# Mutations in a nanobody designed against ribosomal protein bL25

The target is large ribosomal subunit protein bL25.

Target sequence: MSTIQATIRNTKSKGQVNLLRQNGQVPGIIYGGENPNEKISLSKKEVTSLINKENFLSNVISMNIDGNEQKVLPREITFDTVTDEPIHVDFLRIVKGAKIILEIPVRFINHELSPGLKRGGVLNIVRRKVELRCPTENIPTELVVDLEGLEIGASIKISFIKLPENVTPTIQGRDFVIATVAAPTVVKEPEKPVEATEEASAEGETKTEGDKPAEGEDKTKEEAKPAAEKK

Starting nanobody sequence: DVQLVESGGGLVQPGGSLRLSCAASGFTFDILYMGWFRQAPGKEREFIGTIQTFHGLAIYAVSEKGRFTISRDNSKNTLYLQMNSLRPEDTAVYYCARRDIYSPPGDFDYWGQGTLVTVSS

Every structure and binding outcome here comes from computation rather than experiment.

## p.Phe54Ile

With p.Phe54Ile, predicted binding comes out weaker than for the template, the best design so far and here the starting sequence. In the binder's CDR2 loop, Phe54 (numbered sequentially along the chain) rests against target residues Phe160, Ile161 and Lys162. Isoleucine is also hydrophobic but lacks the broad, flat ring, so shape may matter here. The variant cannot be placed reliably on the target, and Phe54 stays.

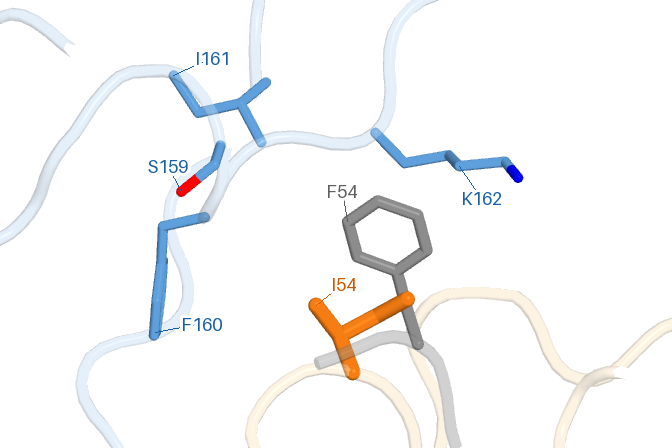
Mutation p.Phe54Ile beside target Phe160, Ile161 and Lys162, with the old side chain gray, the new one orange and target residues blue. Dashes in these pictures mark polar contacts in a single prediction; only those that persist from model to model count as bonds in the text.

## p.Phe54Pro

Once p.Phe54Pro is introduced, binding is expected to decrease relative to the template. No dependable binding arrangement emerges. Proline offers little surface to cover target residues 160 to 162, and its constrained backbone could also reshape CDR2.

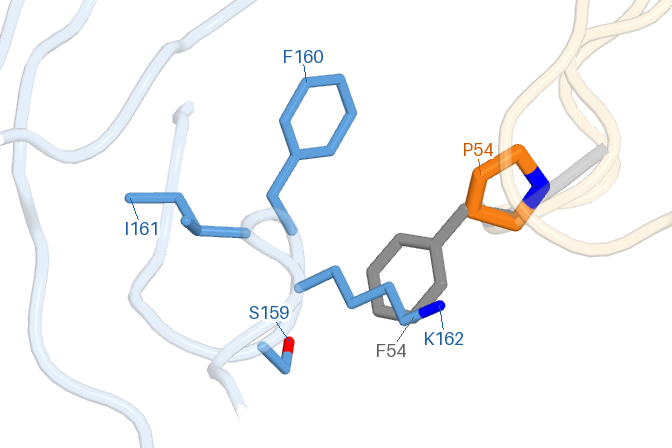
The p.Phe54Pro variant laid onto the template's pose, near target Phe160, Ile161 and Lys162.

## p.Ile59Leu

Under p.Ile59Leu, the interface is predicted to become weaker. Binder Ile59, in CDR2, lies against Glu148 and Gly149 in a target loop. Leucine is the same size but branches farther from the backbone, which may spoil a close fit, although its own contacts are uncertain. Ile59 is kept.

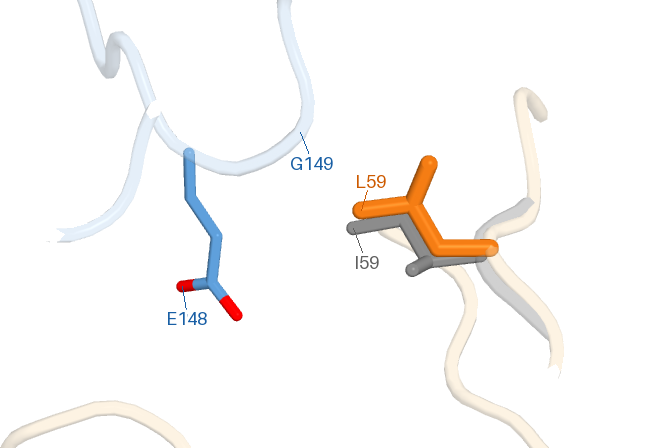
The p.Ile59Leu variant superimposed on the template's pose, with target Glu148 and Gly149.

## p.Phe54Asp

The p.Phe54Asp variant's predicted engagement with the target fades. Its placement is unreliable, so the explanation is an inference: aspartate might pair with target Lys162, but it is a poor partner for nonpolar Phe160 and Ile161. Like isoleucine and proline, it gives up the aromatic ring that this patch seems to prefer.

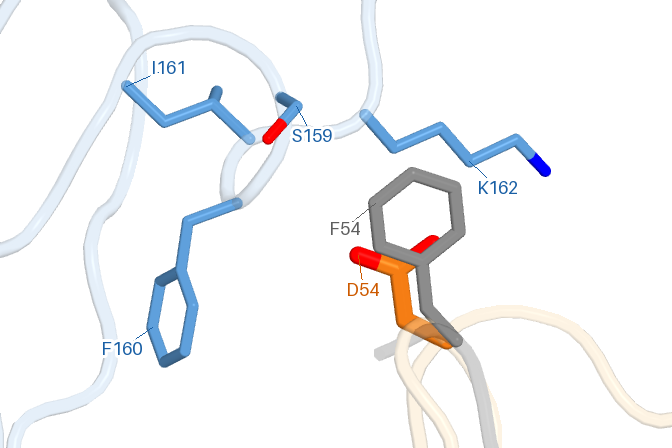
The p.Phe54Asp variant laid onto the template's pose, beside target Phe160, Ile161 and Lys162.

## p.Ile31Val

The p.Ile31Val variant, modelled in complex with the target, is seemingly a stronger binder. Both isoleucine and valine at this CDR1 position touch target Lys162, so the contacts do not explain the gain. Valine, one carbon smaller, may simply fit more comfortably. This variant becomes the template.

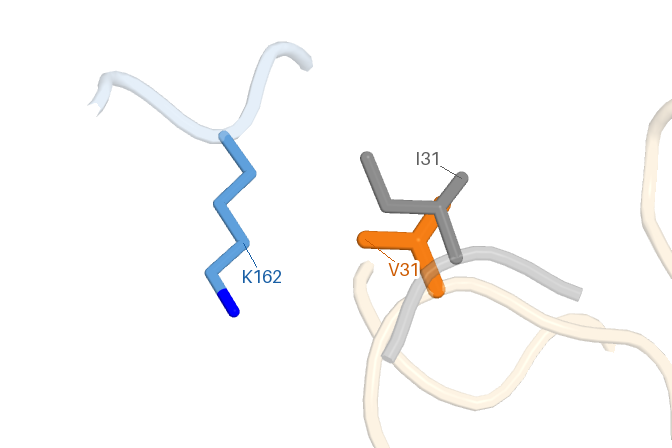
Mutation p.Ile31Val next to target Lys162.

## p.Ala58Thr

With p.Ala58Thr, computed binding comes out stronger than for the template. Neither residue at this CDR2 position keeps a steady hold on the target. Any effect is presumably indirect, perhaps through the branched threonine influencing the local backbone. The mutation is carried forward alongside p.Ile31Val.

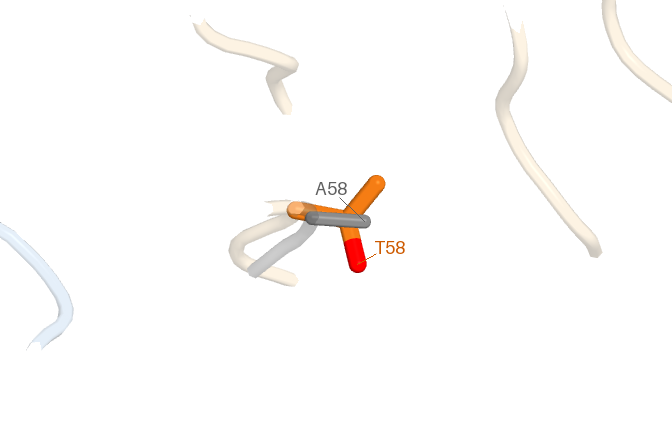
Mutation p.Ala58Thr, with no target residue near enough to draw.

## p.Asp30Arg

Once p.Asp30Arg is made, binding is expected to fall below that of the template. Binder Asp30, in CDR1, sits against target Lys162 and forms a salt bridge with it, whereas arginine makes no lasting contact. Replacing an attractive charge pair with two positive groups is the likely cause. Asp30 remains.

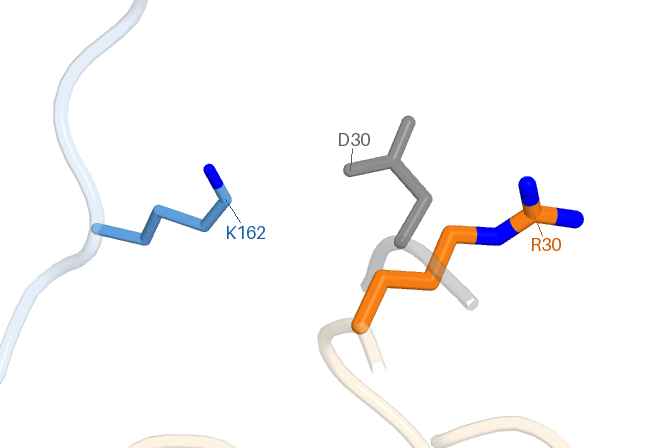
Mutation p.Asp30Arg beside target Lys162.

## p.Tyr33Ser

Under p.Tyr33Ser, the modelled interface becomes stronger. In the template, CDR1 residue Tyr33 hydrogen-bonds to target Asp146 and leans on target Glu148. Serine instead hydrogen-bonds to Glu148, and the binder shifts its position. CDR2 gains contacts too: binder Thr50 hydrogen-bonds to Glu148, while binder Gln52 settles against Asp146 and hydrogen-bonds to it.

Removing the bulky ring while keeping a hydroxyl plausibly lets these neighbours reach the acidic side chains. A smaller residue can thus change contacts well beyond its own. This variant is the new template.

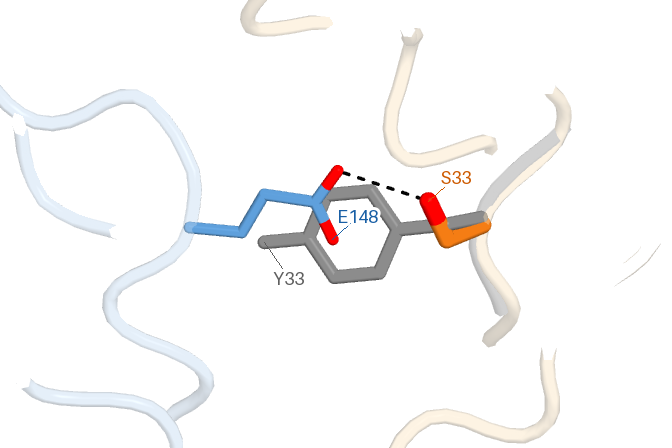
Mutation p.Tyr33Ser near target Glu148, with the old binder laid onto the new pose.

## p.Ile101Tyr

The p.Ile101Tyr variant's engagement with the target is predicted to fade sharply. Binder Ile101, in CDR3, touches target Ile109 and Asp146 and makes a backbone hydrogen bond to Asn110. Tyrosine keeps Ile109 and reaches target Val144, but loses Asp146 and the Asn110 bond.

The binder also moves, so that its His55 loses a hydrogen bond to the target's Glu148 backbone and its Tyr102 leaves Val144. The larger ring probably cannot fit without unseating other residues. Ile101 is retained.

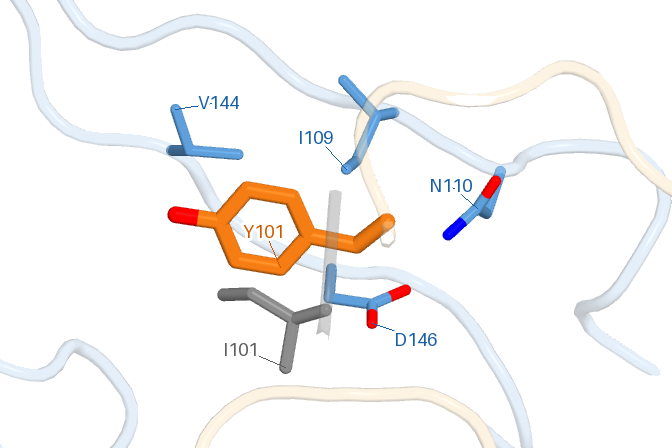
Mutation p.Ile101Tyr among target Ile109, Asn110, Val144 and Asp146.

## p.Ser33Gly

Modelled with the target, the p.Ser33Gly variant appears to be a far weaker binder. Glycine lacks the hydroxyl through which binder Ser33 can bond to target Glu148, and no trustworthy complex results. Taken with the tyrosine comparison, this suggests that the position needs a compact hydrogen-bonding group as well as room. Glycine's flexibility may add to the loss, and Ser33 stays.

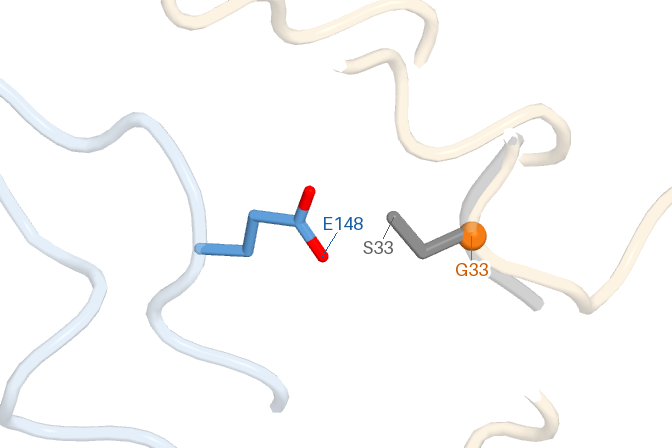
The p.Ser33Gly variant overlaid on the template's pose, with target Glu148.

## p.Arg99Gln

With p.Arg99Gln, predicted binding comes out far weaker than for the template. Binder Arg99, in CDR3, forms a salt bridge with target Glu148. Glutamine can donate hydrogen bonds but is shorter and neutral. Its contacts cannot be assigned with confidence, yet the result suggests that polarity alone does not replace arginine's charge and reach.

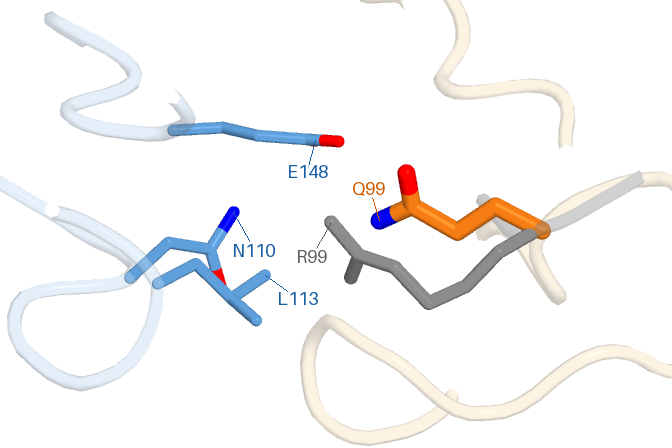
The p.Arg99Gln variant laid onto the template's pose, near target Asn110, Leu113 and Glu148.

## p.Arg99Leu

Once p.Arg99Leu is introduced, binding is expected to drop steeply. Again the binder finds no convincing position. Leucine offers target Glu148 neither a charge nor a side-chain hydrogen bond, so both replacements point to the importance of the salt bridge. The template keeps Arg99.

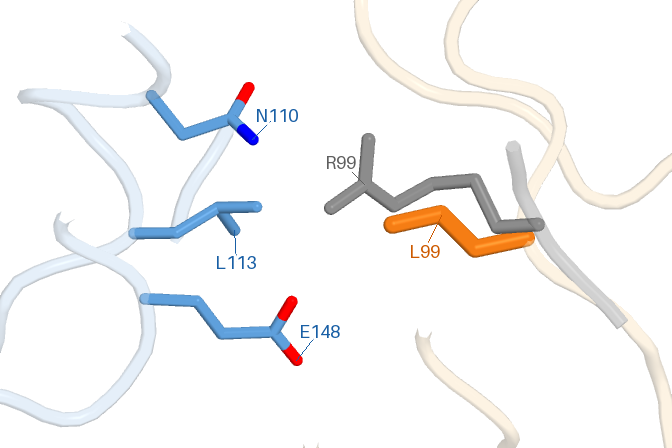
The p.Arg99Leu variant superimposed on the template's pose, near target Asn110, Leu113 and Glu148.

## p.Phe108Tyr

Under p.Phe108Tyr, the interface is predicted to be about as strong as before. The binder shifts, but neither ring at this CDR3 position contacts the target consistently, so the added hydroxyl seems to have little to offer. The mutation is not carried forward.

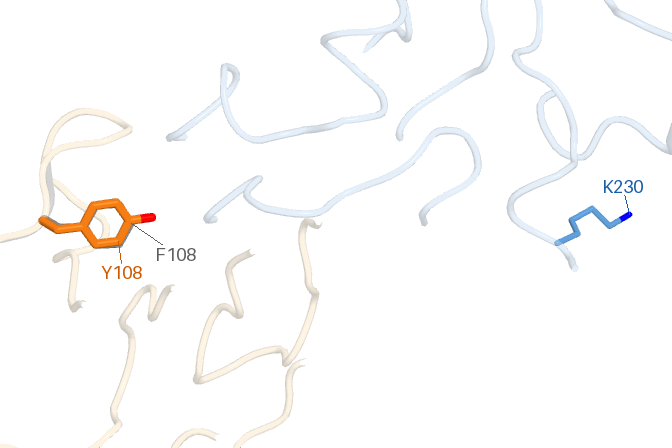
Mutation p.Phe108Tyr, drawn with target Lys230.

## p.Leu57Arg

The p.Leu57Arg variant's computed engagement with the target falls greatly. Binder Leu57, in CDR2, nestles against target Gly149, Leu150 and Phe160. With arginine, the binder moves and this position has no stable contact. A long, charged side chain is probably ill suited to this nonpolar patch, where it would shed water with little compensation. Leu57 stays.

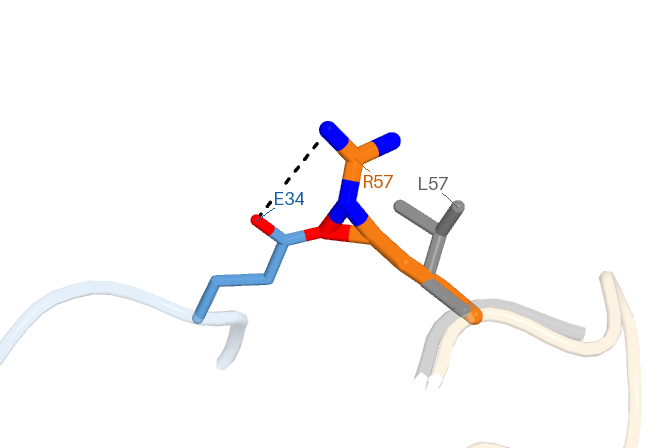
Mutation p.Leu57Arg with target Glu34, the old binder laid onto the new pose.

## p.His55Met

The p.His55Met variant, modelled with the target, is seemingly a much weaker binder. In CDR2, His55 hydrogen-bonds to the backbone of target Asp146 and Glu148 while resting on Phe160. Methionine could supply nonpolar contact but cannot reproduce those bonds. That is a plausible cause, though the variant's arrangement is unresolved. His55 is kept.

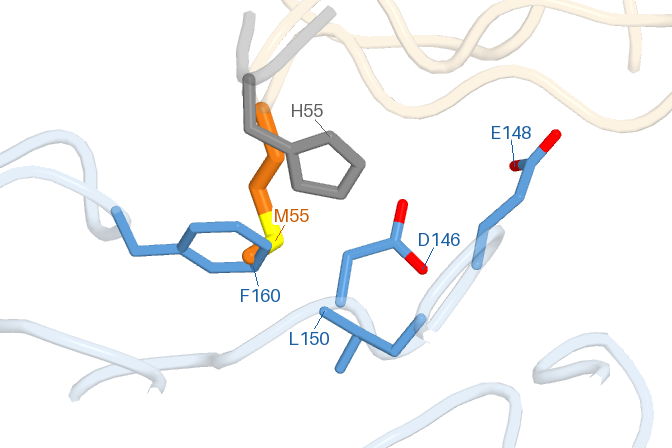
The p.His55Met variant laid onto the template's pose, among target Asp146, Glu148, Leu150 and Phe160.

## p.Gly106Glu

With p.Gly106Glu, predicted binding comes out about equal to that of the template. The binder's placement changes, but neither glycine nor glutamate at this CDR3 position maintains contact with the target. The added size and charge appear tolerated without helping, and the template is unchanged.

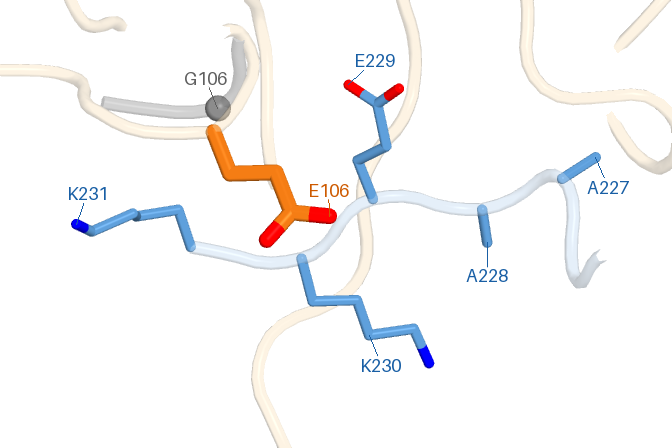
Mutation p.Gly106Glu, drawn with target residues Ala227 to Lys231.

## The design with p.Ile31Val, p.Tyr33Ser and p.Ala58Thr

The best design overall carries these three mutations. Its predicted binding is far better than that of the starting nanobody, and its interface is modelled with moderate confidence.

Final sequence: DVQLVESGGGLVQPGGSLRLSCAASGFTFDVLSMGWFRQAPGKEREFIGTIQTFHGLTIYAVSEKGRFTISRDNSKNTLYLQMNSLRPEDTAVYYCARRDIYSPPGDFDYWGQGTLVTVSS

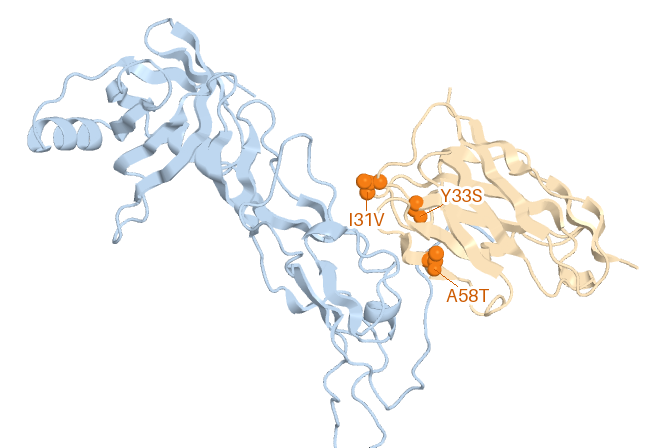
The whole final complex, with the target pale blue, the binder pale orange and the side chains that differ from the start as orange spheres.

## What this target wants from a binder

The predictions favor a polar network around target Asp146 and Glu148. On the binder, this means a long, positive side chain at Arg99, a small hydroxyl-bearing one at Ser33 and a hydrogen-bonding ring at His55. Binder Thr50 and Gln52 join the network, although no variant tests them directly.

Around it, they favor closely fitted nonpolar residues on the binder: aromatic Phe54 and aliphatic Leu57 against target Phe160, Ile59 by target Gly149, and Ile101 against target Ile109. Target Lys162 is best served by the binder's acidic Asp30 and compact Val31. Binder Thr58 is preferred to alanine despite having no steady target contact, while the changes tried at binder positions 106 and 108 make little difference.

The largest predicted losses come from removing the charge at binder position 99, removing the hydrogen-bonding groups at 33 or 55, placing arginine at 57 or enlarging 101 to tyrosine. The predictions also argue against losing the ring at 54, reversing the charge at 30 and even exchanging isoleucine for leucine at 59.